Tuning a nanobody against a LytTR family regulator

The target is a LytTR family transcriptional regulator from Spirosoma, possibly a single domain of it. The site takes in its N-terminal residues, a largely nonpolar patch of strand and helix, and the neighbouring loops. All structures are computed, and each statement about binding is a prediction from a modelled interface, not a measurement.

Target sequence: MFPVSTQEAAYFTIEDGLSCMITFDGRKLPLSQTLDVIEEQLDPHQFYRANRQYLIAFGAVKEVEPYYTRKLAVKLKSVKSETVFVSREKSTSFLHWLENR

Starting nanobody: QVQLVESGGGLVQAGGSLRLSCAASRRTLSDFNMAWFRQAPGKEREFVAKIGALNGRTTYGDSVKGRFTISRDNAEYLVYLQMDSLKPEDTAVYYCAAIPLFVAGYSSSSPVYWGQGTQVTVSS

The predicted pose of the binder on its target:
């Protein structure tokens, strides 16, 4: 039973119905909390709920590109090189979150 | 590995105020929700207040709502419990506790580190 620092977290996602923390060095740590509960506990300046599947750290954002239907494709820095999509409805909020540093 | 040291307890008259402090040995409190519990003689340990590690959200036990305020100073690694309008039934040993935000595979709602406690006595 070892506490895990939020500074190590690149993003949180859902795999096979379970929440997981993915660290910058590529570890996958299953968690019992839902993403909604995890989001509630985190600093919203440092983490953003990109969609139902992903809660991402500011430090994990590598690049952001326009995508079909006015979505944004967010490429992550993690060793897994995930691409995360932000809906048209959230795009302005997401870009403001990125820029408000 | 986290050591917690409470201070600020003492004897106070009913209606009075005290401020308890909890100093953490680790520099990073951002990985822990911090809480106060209390235990009166012959009673079970009772939740008093909790403050979120990162979101600063506070939660209080029903018996202390409106009278007690928890706060934290992450720069000084301190957690406070301001106790106002004290009643004799607030007499107890008060414990600071640290609750990790994330523990792999398990809920993190339980304290893992406890202080030694500080006595608060409220006279009528």

Numbering runs sequentially along each chain, not by an antibody scheme. Residues belong to the nanobody unless marked as the target's. Each variant is built on and compared with the running best, initially the starting design.

The first variant combines F32W in CDR1 with P100A and L101D in CDR3. F32 and P100 lie against target P3, and L101 against target Q41. It is predicted to bind worse, with no reliable pose. Any of these changes to nonpolar contacts could be responsible.

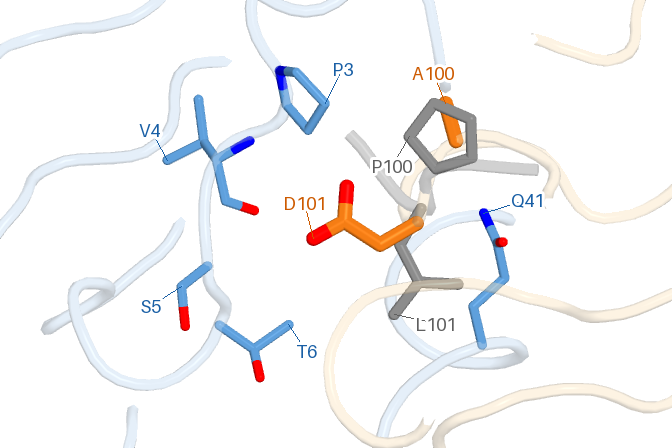
L101D and P100A overlaid on the earlier pose near target P3 and Q41, with old side chains gray, new ones orange and target residues blue. Here and below, any dashes link polar atoms that lie close in one sampled model; the description keeps to bonds found in a majority of the models.

Next come L54M in CDR2 and F102R. L54 touches target L42 and D43, while F102 forms a backbone hydrogen bond with target V4 and nestles among target T6, F12, M21, L31, I38 and L42. The pair is predicted to weaken binding, and the pose is uncertain. Burying a charge in that greasy pocket is the likelier problem.

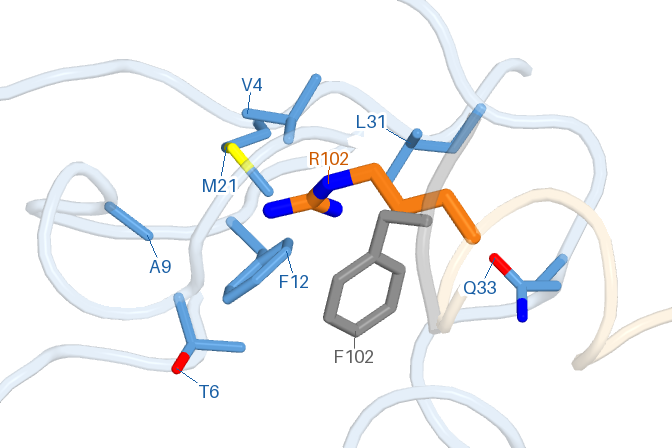
F102R overlaid on the earlier pose near target F12, M21 and L31.

F102L changes the same pocket residue, alongside V103P, where valine contacts target M1. This combination is predicted to be harmful and yields no dependable pose. Proline may distort the loop's backbone, but the edits cannot be separated here.

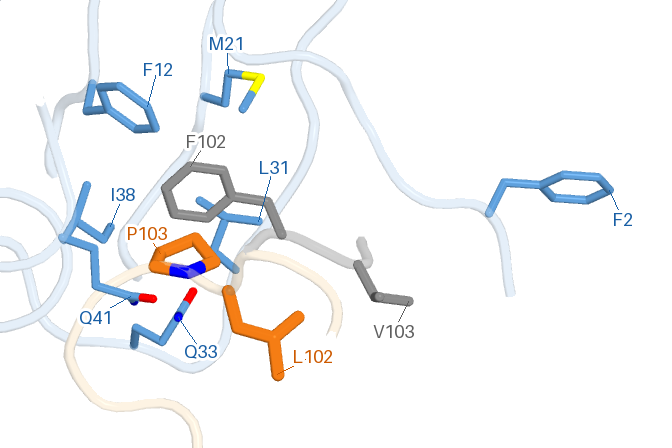
F102L and V103P overlaid on the earlier pose near target F2, F12 and I38.

P100S alone replaces the ring resting on target P3. Binding is predicted to weaken, again without a trustworthy pose. Proline probably both supplies a nonpolar contact and stiffens the base of CDR3.

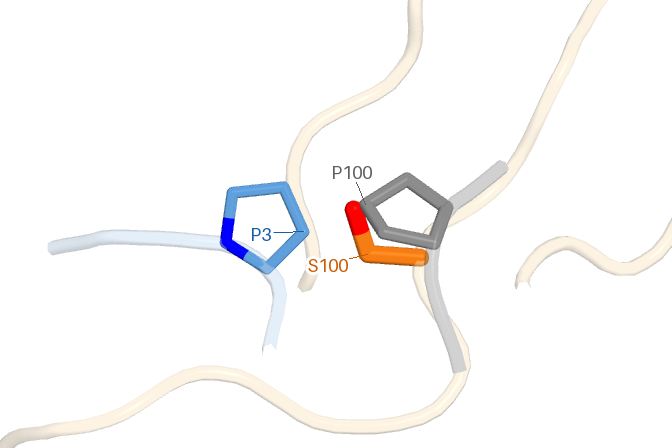
P100S beside target P3.

Another variant joins P100D, F102L and A104T, changing the contact with target P3, the pocket residue, and an alanine that grazes target F2 and L29 to L31. It is predicted to bind worse and cannot be placed reliably. Losing P100 may be enough to explain this.

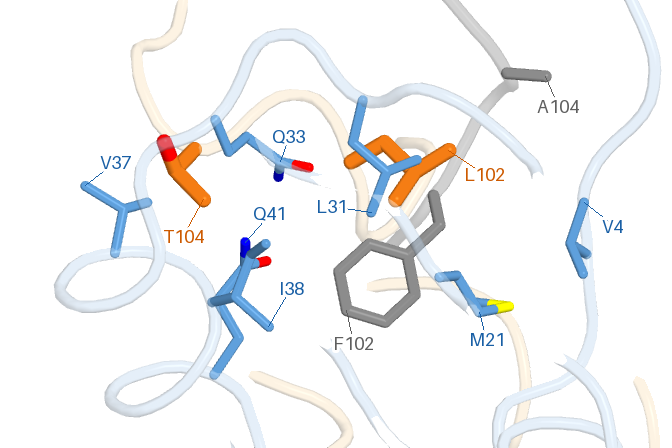
F102L and A104T overlaid on the earlier pose near target V4, L31 and I38.

S30R changes a CDR1 serine with no lasting target contact. The edit is predicted to strengthen binding and enters the running best. Arginine lies along target Q7 and hydrogen-bonds to it, apparently reaching a partner too distant for serine.

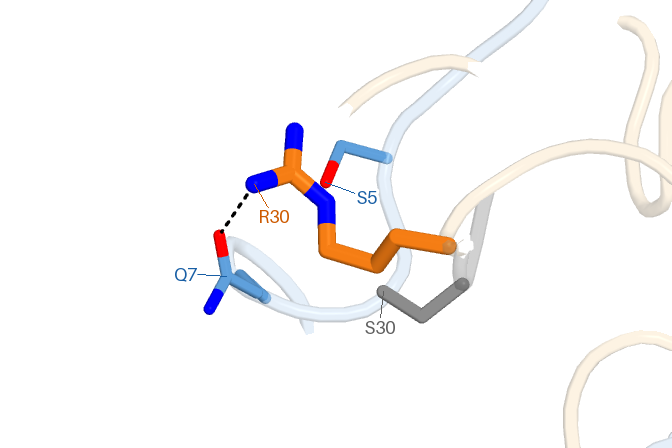
S30R beside target S5 and Q7.

F102L is now tried alone, replacing the aromatic ring in the pocket. This variant is predicted to bind better and becomes the running best. Leucine keeps the backbone bond to target V4 and contacts target V4, T6, F12 and I38. V103 gains a backbone hydrogen bond to target Q33, and S107 meets target M1, so the smaller side chain may let the loop settle. The earlier losses with F102L probably came from its companion edits, though R30 was also absent then.

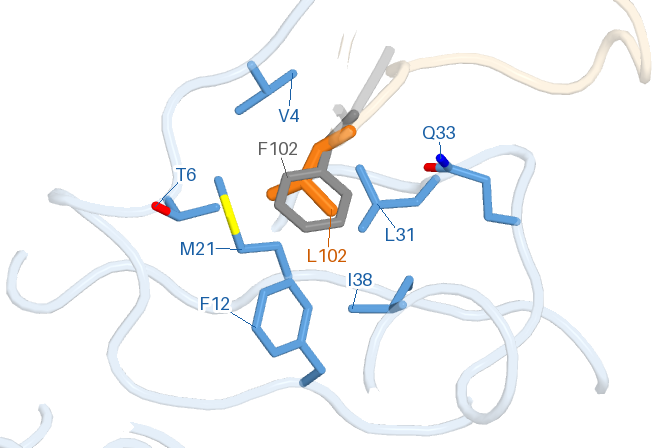
F102L among target V4, T6, F12 and I38.

R30P, L54R and N55D come together. R30 engages target Q7, L54 touches target T6, L42 and D43, and N55 hydrogen-bonds to the backbone of target E40. The set is predicted to be harmful. P30 and D55 make no stable contacts, R54 retains only target L42, and R57 loses its salt bridge to target E40. These losses plausibly add up, and D55 may also repel that glutamate.

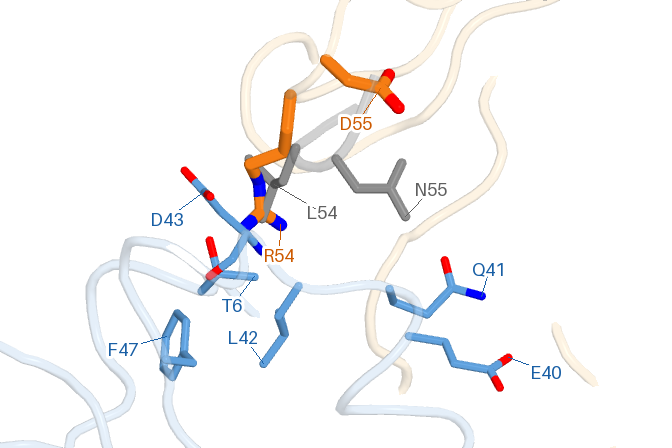
L54R and N55D near target E40, L42 and D43.

The next variant carries L54F, R57K and S108P. L54 sits against target T6, L42 and D43, R57 pairs with target E40, and S108 has no regular partner. Binding is predicted to improve, and all three edits are kept. F54 covers target L42 and D43, P108 meets target Q33, and K57 only brushes target E40. The ring or a stiffer CDR3 may help, but F32, L101 and V103 each lose a contact, so the explanation is unclear.

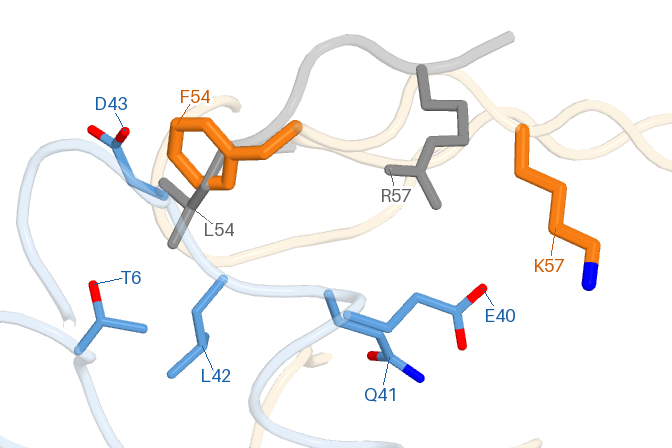
L54F and R57K near target E40, L42 and D43.

D31H replaces an aspartate that hydrogen-bonds to target S5 and T6, including the backbone of the latter. It is predicted to bind far worse. Histidine bonds to target Q7 instead, and R30 stops lying against that residue. A short carboxylate seems well suited to the hydroxyls and backbone at the start of this target helix.

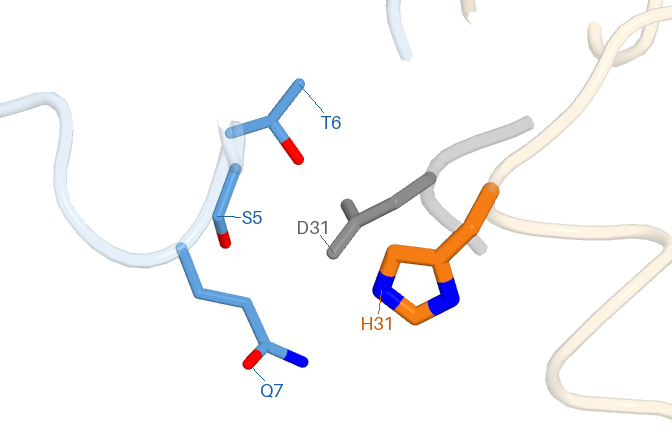
D31H beside target S5, T6 and Q7.

L102D alters the leucine seated against target T6, F12 and I38. The edit is predicted to weaken binding sharply, leaving no credible pose. Aspartate would have to shed its water in a nonpolar pocket, probably with little compensation.

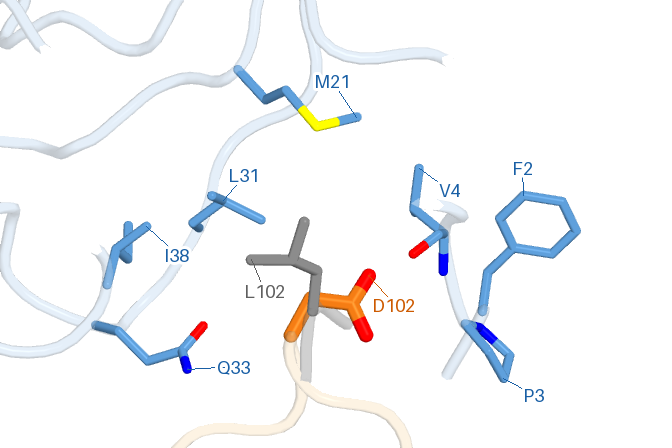
L102D overlaid on the earlier pose near target V4, M21, L31 and I38.

In CDR2, G52F changes a glycine with no steady contact, and N55S changes the asparagine bonded to the backbone of target E40. Together they are predicted to be helpful and join the running best. Neither new residue holds onto the target, yet L101 regains target Q41, V103 bonds again to target Q33, and A104 rests on target L29. The benefit may be indirect, through the seating of CDR3.

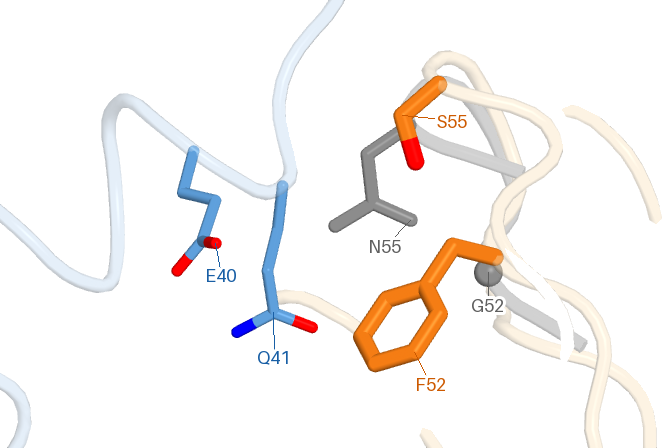
N55S and G52F near target E40 and Q41.

L101I rearranges a side chain that touches target Q41 and L42, at a position whose backbone bonds to target Q33. The variant is predicted to bind worse. Isoleucine keeps only target Q41. V103 gains target F2 but loses its bond to target Q33, and L102 loses target I38 and L42. Branching next to the backbone probably shifts the loop.

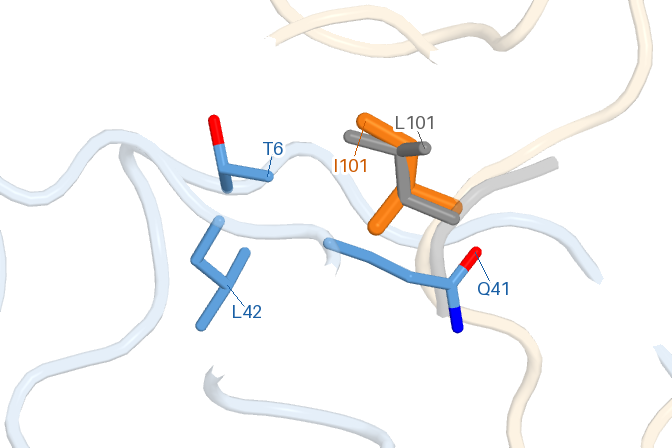
L101I near target T6, Q41 and L42.

A104P, Y106G and V112D follow. A104 shares a backbone hydrogen bond with target F2 and touches target F2 and L29, Y106 lies on target L18 and P30, and V112 has no consistent contact. The trio is predicted to weaken binding. P104 contacts target V4, L29 and L31 but loses the backbone bond, while G106 and D112 hardly reach the target. The missing bond and ring may both matter.

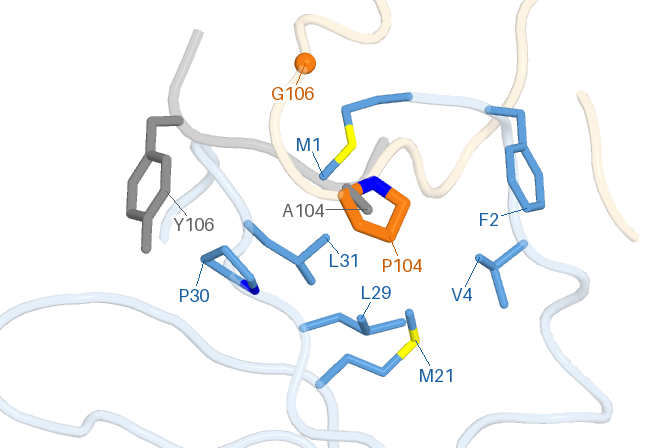
A104P and Y106G near target F2, L29 and P30.

D31E, Y106R and S107Q alter the aspartate bonded to target S5 and T6, the ring on target L18 and P30, and a serine whose backbone bonds to target S32. This variant is predicted to bind much worse. E31 and R106 make only glancing contact, and Q107 bonds to the backbone of target M1 instead. Keeping the charge at 31 does not keep its hydrogen bonds, suggesting that length matters, though the other edits may share the cost.

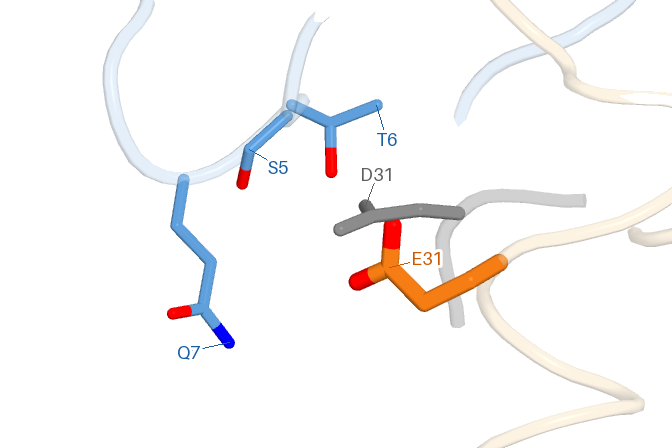
D31E beside target S5, T6 and Q7.

A104P by itself changes the alanine against target F2 and L29. It is predicted to be harmful. Proline touches target V4 and L29, but the backbone bond with target F2 disappears, as does that between L101 and target Q33. Proline's lack of an amide hydrogen is a likely cause, and a new K57 salt bridge to target E40 does not compensate.

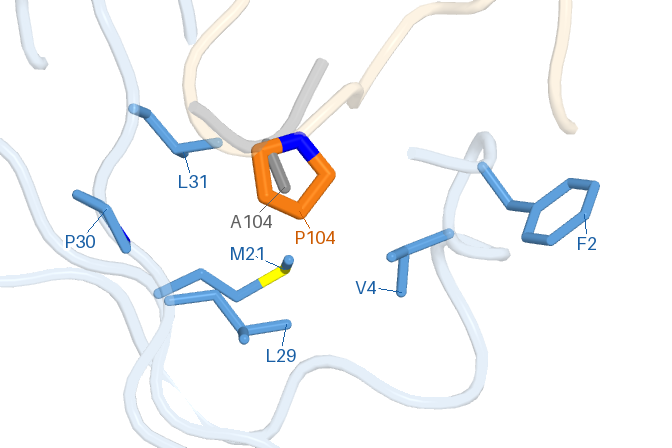
A104P near target F2, V4 and L29.

A104Y puts a large ring at that same spot beside target F2 and L29. Binding is predicted to weaken greatly. Tyrosine preserves alanine's contacts, but V103 loses its bond to target Q33, and G105 its backbone bonds with target P30 and S32. The bulk probably pries the neighbouring backbone away.

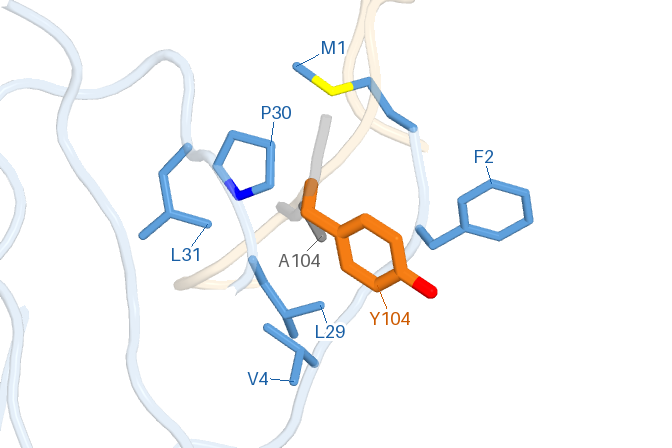
A104Y near target F2, L29 and P30.

A53I and V112D change two residues without persistent target contacts. The pair is predicted to bind far worse. Neither new side chain engages the target, but L101 loses target Q41, G105 its bond with target S32, and Y106 target L18. The loops may be disturbed from within, although the contacts do not show which edit is responsible.

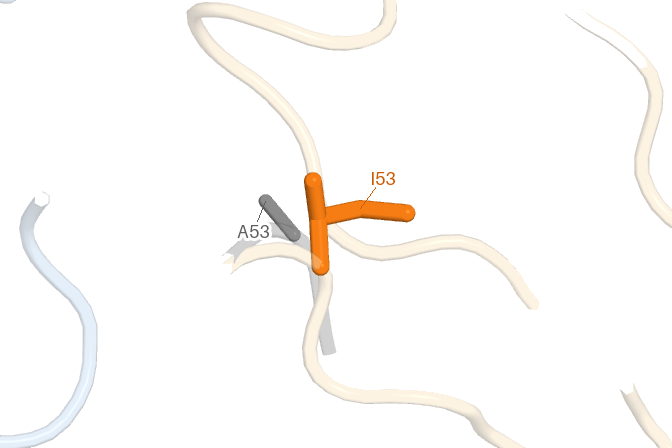
A53I, with no target residue close enough to draw.

D31L, F54Y and V103I change the hydrogen-bonding partner of target S5 and T6, the ring on target L42 and D43, and the valine against target M1. They are predicted to be very harmful, and no convincing pose emerges. Leucine cannot make aspartate's side-chain hydrogen bonds, which may explain much of the loss.

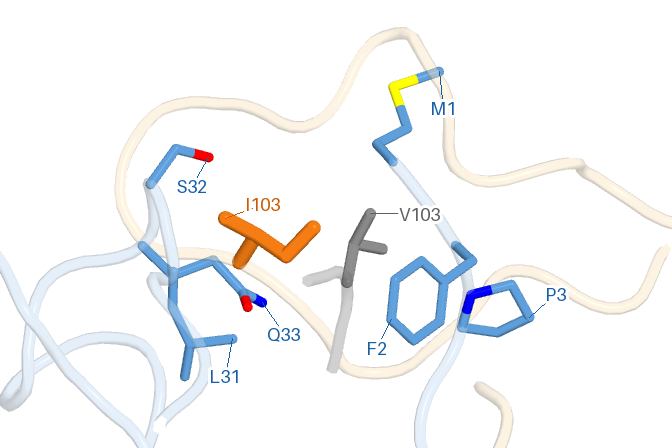
V103I overlaid on the earlier pose near target M1, F2 and Q33.

The best design overall carries S30R, G52F, L54F, N55S, R57K, F102L and S108P. It has a confidently modelled interface and is predicted to bind far better than the start.

Final nanobody: QVQLVESGGGLVQAGGSLRLSCAASRRTLRDFNMAWFRQAPGKEREFVAKIFAFSGKTTYGDSVKGRFTISRDNAEYLVYLQMDSLKPEDTAVYYCAAIPLLVAGYSPSSPVYWGQGTQVTVSS

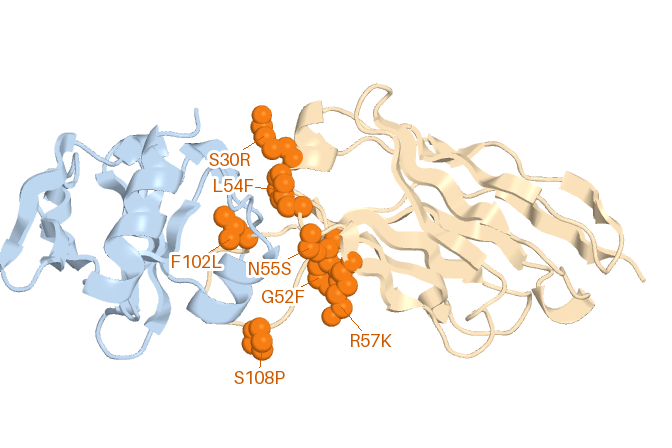
The final complex, with the target pale blue, the nanobody pale orange and the changed side chains as orange spheres.

The predictions favor a CDR3 held close to the target by backbone hydrogen bonds from residues 101 to 105 and 107. Its side chains are best kept as proline at 100 against target P3, leucine at 101, and leucine at 102 in the pocket by target F12 and I38. Small residues suit 104 and 105, with tyrosine at 106 over target L18 and P30. In CDR1, the predictions favor aspartate at 31 for target S5 and T6, and arginine at 30 for target Q7. Phenylalanine at 54 fits over target L42 and D43, though its benefit is never isolated. They disfavor charge at 102, early branching at 101, proline or bulk at 104, and any of the tested replacements for D31 or P100.